# Nanobody variants against a Bacillaceae phosphoglucomutase

The target is phosphoglucomutase (alpha-D-glucose-1,6-bisphosphate-dependent) from Bacillaceae.

Target sequence: MYEGLLEIFEKYGYYRESLRSLTLKGKDGAEQIANILAAFRKEPPKEIAGVEVVAIEDYLISKRTIVATGEEQTIDLPRSNVLKYHLANGSWFCLRPSGTEPKAKFYFGVRGTSLQESEELVAALENAVMAIVHQIVNV

Starting nanobody, numbered sequentially along the chain: EVQLVESGGGVVQPGGSLRLSCVASRIIFGIDMGAWYRQTPGNQRDWLATIDDDGDTQYADSVKGRFTVSRDNAKNTVYLQMNSLRPEDTALYYCRDIIFDYWGQGTLVTVSS

Structure prediction before any mutation:
């Protein structure tokens, strides 16, 4: 790690982002992708990897909801099948269907106090979200 | 660090055309859901167009038919082709990745005779 990069990280935090794709082959794959989005909408997790969910953005209905108060705000964009969850520690994750194959993309963002912490945070977030996803598709 | 860099702004006469480009400075993820916005002084940024990773596009009514968003994934670039420009299109134009919520610094377009 170059010294100049470390100074930037110390000033602005250690951001880490990742992308995971899940392609569900077979005759039920498209339905399973839809079920993932539906399950997150119907029963949003209250916490992920031990961190509280504080806001939910649902771009299909153009609403941002503040979890603690129930306050709703309008998202001024055309509708798209995208869900984004914001966590209390500044982490977030986002999911959407993508492509012509039965595929979902999962996006993750974290901000740690060190490079190592950010690596651990993103791995924990990925593992927790994908465990929820696998429960949905394996049920 | 991931940054979006817009280019292609300039001064053009009414009825003219410009093509704006938006390049991710790091290419790890590229631009996933690209969007173009514009802003005049004292106002909010206005959404203009969106293009997703599959190439599907959406447009604000104010620019539909005149502006076309496109992408070149090999170059990690999203474009905004602006035709039939009008003085009211004068603004600072921004690129955004909607998913990661990255914004560029903006490129100025001036439409004047």
């Amino acid at each position: 790690m170059y010294e100049g990069l470390l100074e930037i990280f110390e000033k602005y935090g250690y951001y880490r982002e990742s992308l995971r794709s899940l392609t569900l082959k077979g005759k039920d794959g498209a339905e399973q992708i839809a079920n993932i989005l539906a399950a997150f909408r119907k029963e949003p997790p209250k916490e992920i990897a031990g961190v509280e969910v504080v806001a939910i953005e649902d771009y299909l209905i153009s609403k941002r909801t503040i979890v603690a108060t129930g306050e709703e705000q309008t998202i001024d964009l055309p509708r798209s099948n995208v869900l984004k969850y914001h966590l209390a520690n500044g982490s977030w994750f986002c999911l959407r269907p993508s492509g012509t194959e039965p595929k979902a993309k999962f996006y993750f963002g974290v901000r740690g106090t060190s490079l190592q912490e950010s690596e651990e945070l993103v791995a924990a977030l990925e593992n927790a979200v994908m465990a929820i996803v696998h429960q949905i598709v394996n049920v | 660090e991931v940054q979006l860099v817009e280019s292609g702004g300039g001064v053009v006469q009414p009825g003219g055309s410009l093509r704006l480009s938006c390049v991710a400075s790091r290419i790890i993820f590229g631009i996933d859901m690209g969007a173009w916005y514009r802003q005049t002084p004292g106002n909010q940024r206005d959404w203009l167009a969106t293009i997703d990773d599959d190439g599907d596009t959406q447009y604000a009514d104010s620019v539909k038919g005149r502006f076309t968003v496109s992408r070149d994934n090999a170059k990690n670039t999203v474009y905004l082709q602006m035709n039939s420009l009008r003085p009211e299109d004068t603004a600072l134009y921004y690129c955004r990745d909607i998913i990661f919520d990255y914004w560029g610094q903006g490129t100025l377009v001036t439409v004047s005779s």

All structures and outcomes here are computed predictions, and none has been confirmed by experiment.

## 1. p.Asp101Leu

p.Asp101Leu vs. the running best, here the starting design: predicted to be far weaker. The binder's Asp101, in CDR3, has no stable contact with the target, yet with leucine there the complex cannot be modelled reliably. Contacts do not explain this, though the aspartate may help shape the loop. The swap is dropped.

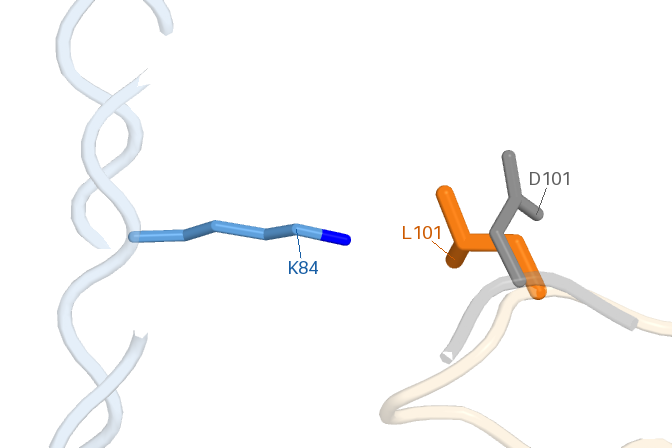
p.Asp101Leu near the target's Lys84, with the old side chain in gray, the new one in orange and target residues in blue. These views use one predicted model apiece and draw its polar contacts as dashes; only those that persist from model to model count as bonds in the text.

## 2. p.Met33Gln

p.Met33Gln leaves the binder's modelled hold on the target looser than that of the running best. Met33, in CDR1, rests against the target's Val82 and Arg96. Glutamine loses Val82 and only grazes Arg96, and the binder's Asp53 loses its hydrogen bond to target Ser98. A polar amide probably suits this spot less than methionine's flexible, nonpolar chain. Met33 stays.

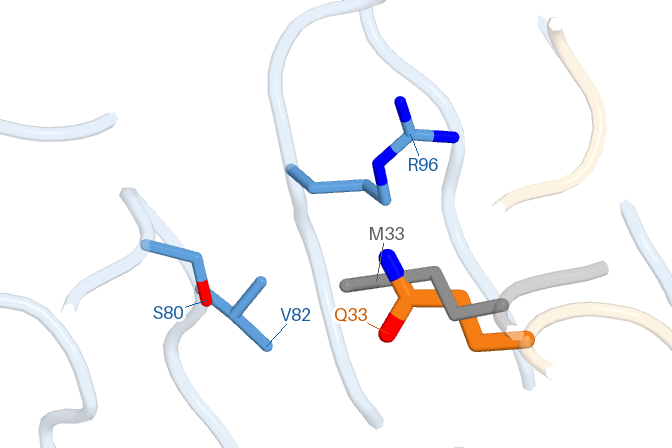
p.Met33Gln with the target's Ser80, Val82 and Arg96.

## 3. p.Phe100Tyr

With p.Phe100Tyr included, the binder is expected to track the running best closely. Either ring at this CDR3 position lies against the target's Glu17, Trp92 and Tyr107, so the added hydroxyl appears to be merely tolerated. A salt bridge also forms between binder Arg26 and target Glu17, with no net benefit. Phe100 is retained.

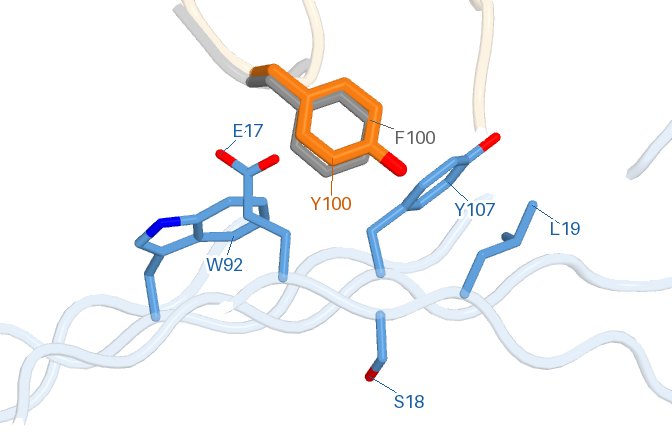
p.Phe100Tyr with the target's Glu17, Ser18, Leu19, Trp92 and Tyr107.

## 4. p.Ile99Tyr

When introduced into this binder, p.Ile99Tyr impairs predicted binding. Ile99, in CDR3, sits against the target's Cys94 and Tyr107, and its backbone hydrogen-bonds to target Lys84. Tyrosine keeps the packing and extends to Val82 and Arg96, but the backbone bond disappears and the binder's Met33 loses contact with Arg96. The larger ring seems to intrude on space that Met33 already fills. The swap is discarded.

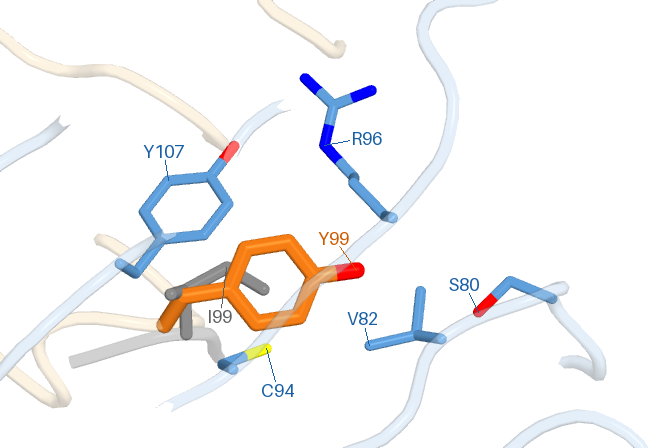
p.Ile99Tyr with the target's Ser80, Val82, Cys94, Arg96 and Tyr107.

## 5. p.Tyr102Lys

p.Tyr102Lys vs. the running best: about equivalent in the prediction. Tyr102, in CDR3, leans on the target's Glu17 and hydrogen-bonds to it. Lysine replaces this with a salt bridge, while binder Asp54 picks up a hydrogen bond to target Ser98. The charge pairing may just offset the lost ring contact. The running best is unchanged.

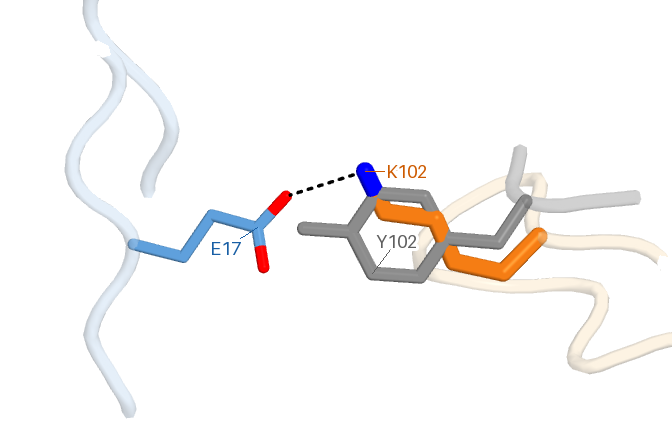
p.Tyr102Lys with the target's Glu17.

## 6. p.Ile98Ala

p.Ile98Ala loosens the computed grip on the target relative to the running best. Ile98, in CDR3, makes a hydrophobic contact with Leu77 in a target loop, which alanine's methyl group hardly reaches. The binder's neighboring Ile99 also loses target Cys94, and the hydrogen bond to target Ser98 passes from binder Asp53 to Asp54. Nonpolar bulk here likely both covers Leu77 and steadies CDR3. Ile98 stays.

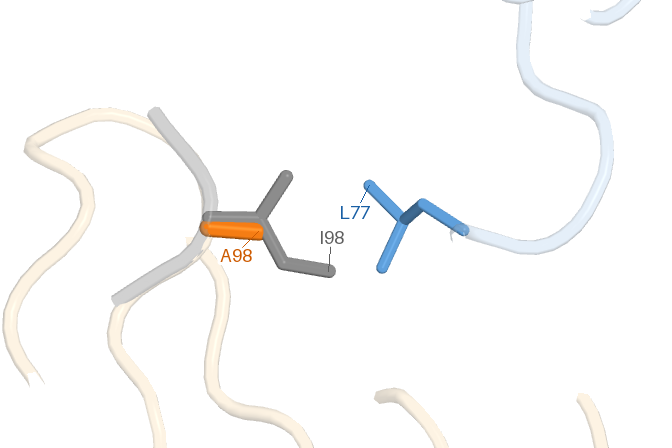
p.Ile98Ala with the target's Leu77.

## 7. p.Gln58Leu

As long as p.Gln58Leu is included, the binder is predicted to underperform the running best. Glutamine and leucine at this CDR2 position both touch the target's Pro78. Elsewhere, binder Arg26 pairs with target Glu17, and binder Asp54 takes over target Ser98 from Asp53 and bonds to the backbone of target Thr100. These contacts give no clear reason for the decline, although a polar side chain may better suit the site beside Pro78. Gln58 is kept.

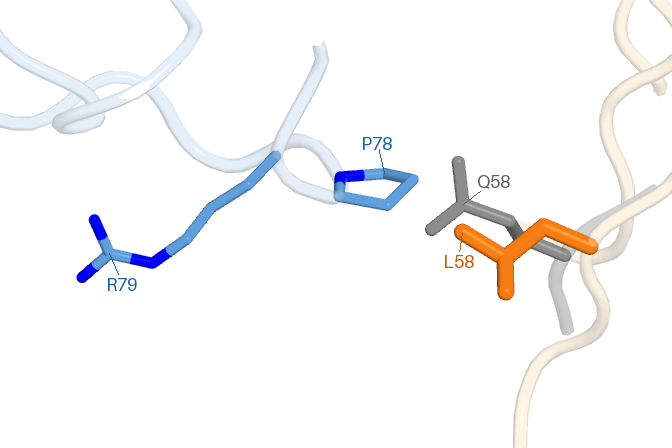
p.Gln58Leu with the target's Pro78 and Arg79.

## 8. p.Ile98Asp

In this binder, p.Ile98Asp severely impairs predicted binding. The isoleucine that covers the target's Leu77 becomes a short, charged residue, and no dependable binding arrangement emerges. Placing a carboxylate against leucine would mean shedding water with nothing to pair with. Together with the alanine variant, this suggests that binder position 98 needs a sizeable hydrophobic side chain. The swap is dropped.

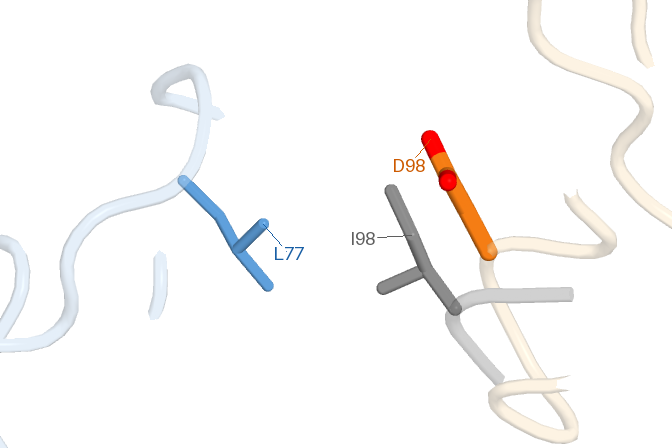
p.Ile98Asp with the target's Leu77.

## 9. p.Phe29His

p.Phe29His vs. the running best: modelled as roughly equivalent. Phe29, in CDR1, lies along the target strand formed by Glu17, Ser18 and Leu19, whereas histidine only brushes Glu17 and Leu19. The hydrogen bond to target Ser98 again moves from binder Asp53 to Asp54. Since the lighter contact costs little, close packing here is probably not essential. Phe29 remains.

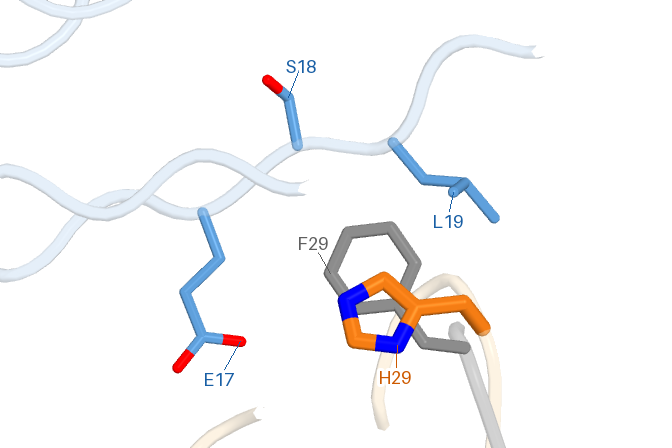
p.Phe29His with the target's Glu17, Ser18 and Leu19.

## 10. p.Phe100Leu

p.Phe100Leu leaves the predicted hold on the target looser than in the running best. Leucine still meets the target's Trp92 but gives up Glu17 and Tyr107, and binder Asp53 loses its bond to target Ser98. Given that tyrosine is tolerated, the position seems to need the breadth of an aromatic ring to span this patch. Phe100 stays.

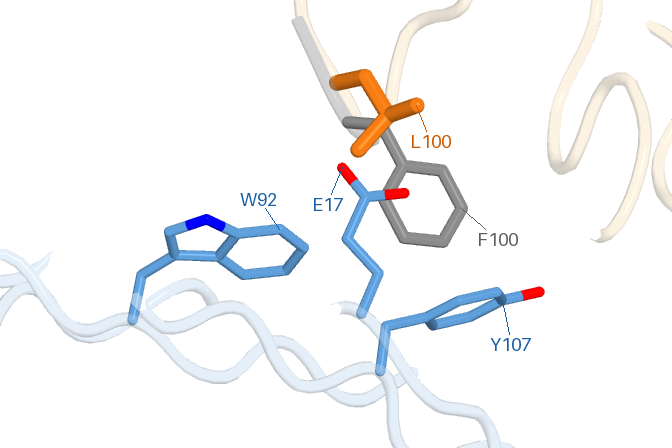
p.Phe100Leu with the target's Glu17, Trp92 and Tyr107.

## 11. p.Asp54Glu

Carrying p.Asp54Glu, the binder is expected to outbind the running best. Asp54, in CDR2, touches the target's Gly99 and hydrogen-bonds to its backbone. Glutamate keeps that bond, rests against target Ser98, and adds hydrogen bonds to Ser98 and Thr100, while binder Asp53 lets go of Ser98. The extra methylene plausibly lets the carboxylate reach more of this polar loop. This variant becomes the running best.

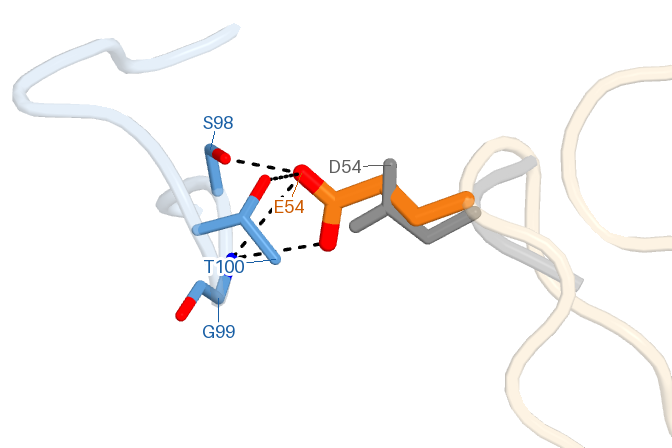
p.Asp54Glu with the target's Ser98, Gly99 and Thr100.

## 12. p.Tyr102Arg

When added to the Glu54 binder, p.Tyr102Arg improves predicted binding. Tyrosine's hydrogen bond to the target's Glu17 becomes a salt bridge. Lysine forms such a bridge too without a gain, so charge alone is an unlikely explanation. Arginine's flat guanidinium group may meet the carboxylate with better geometry, though the lysine variant has Asp54 and is not an exact comparison. Arg102 is carried forward with Glu54.

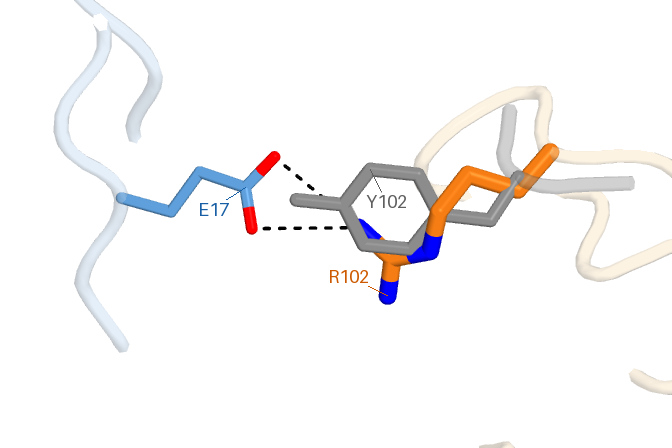
p.Tyr102Arg with the target's Glu17.

## 13. p.Gly34Ala

p.Gly34Ala vs. the running best: stronger in the model. Neither glycine nor alanine at this CDR1 position makes a lasting contact with the target, so the contacts do not account for the gain. Alanine may restrict the backbone or fill a small gap in the binder next to Met33. Ala34 joins Glu54 and Arg102 in the running best.

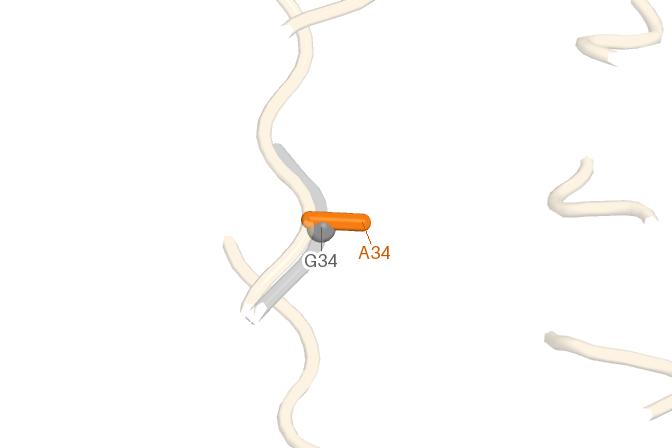
p.Gly34Ala, with no target residue close enough to be drawn.

## 14. p.Ile99Glu

p.Ile99Glu leaves the modelled hold on the target far looser than that of the running best, in which Ile99 touches the target's Trp92, Cys94 and Tyr107. Glutamate loses Trp92, keeps the others and the backbone bond to Lys84, and forms a salt bridge with target Arg96. However, binder Asp52 loses its own bridge to Arg96, binder Met33 leaves target Val82, and binder Glu54 no longer rests against target Ser98.

The new charge probably sits poorly in a largely nonpolar site and competes for an arginine that already has partners. As with tyrosine, reaching Arg96 from here coincides with lost contacts elsewhere. Ile99 stays.

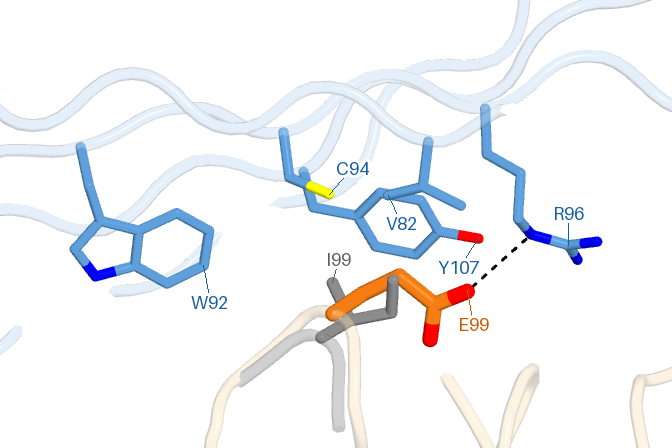
p.Ile99Glu with the target's Val82, Trp92, Cys94, Arg96 and Tyr107.

## 15. p.Asp32Glu

With p.Asp32Glu in place, the binder is predicted to fall short of the running best. Asp32, in CDR1, forms a salt bridge with the target's Lys105 and a hydrogen bond with Tyr107, and lies against both. Glutamate preserves everything except the packing against Lys105. That small difference only partly explains the result, but the shorter acid may already be the right length to meet its partners without strain. Asp32 is kept.

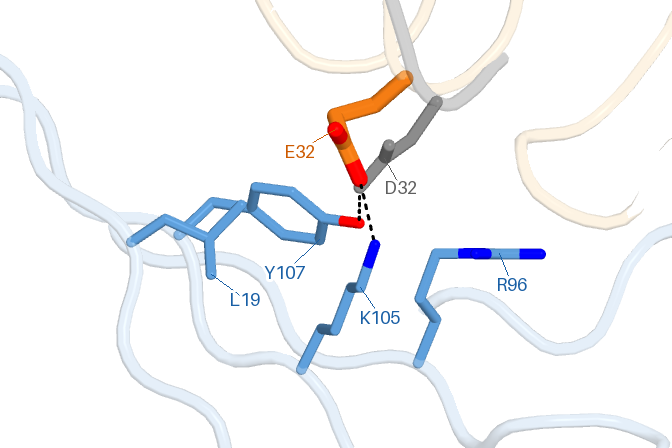
p.Asp32Glu with the target's Leu19, Arg96, Lys105 and Tyr107.

## What the predictions favor

The best design overall is p.Gly34Ala/p.Asp54Glu/p.Tyr102Arg. It is predicted to bind far better than the starting nanobody, and its interface is modelled with confidence.

Final sequence: EVQLVESGGGVVQPGGSLRLSCVASRIIFGIDMAAWYRQTPGNQRDWLATIDDEGDTQYADSVKGRFTVSRDNAKNTVYLQMNSLRPEDTALYYCRDIIFDRWGQGTLVTVSS

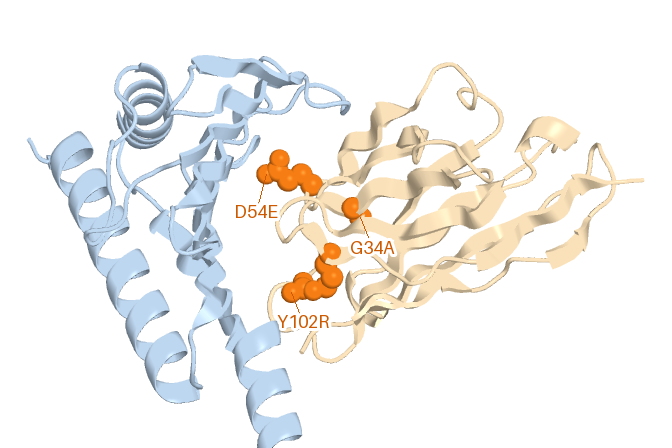
The whole final complex, with the target in pale blue, the binder in pale orange and the side chains that differ from the start as orange spheres.

The predictions favor a hydrophobic core of binder residues. Ile98 and framework Trp47 cover the target's Leu77, Met33 meets Val82 and Arg96, and Ile99 fits against Trp92, Cys94 and Tyr107 while its backbone bonds to Lys84. Binder position 100 needs an aromatic ring, either phenylalanine or tyrosine, whereas position 29 tolerates histidine in place of phenylalanine.

Around that core, they favor complementary polar groups of suitable length. The binder's Asp32, Asp52 and Asp53 engage the target's Lys105 and Arg96. The longer Glu54 reaches the target loop from Ser98 to Thr100, and Arg102 pairs with target Glu17. Binder Gln58 touches target Pro78 and, in the final design, bonds to the backbone of Arg79. Ala34 and Asp101 are also favored, although neither makes a steady target contact.

The changes to avoid in the binder are, above all, an acid at 98 or 99 and leucine at 101. The predictions also disfavor a smaller side chain at 98 or 100, a bulky ring at 99, glutamine at 33, leucine at 58 and a longer acid at 32.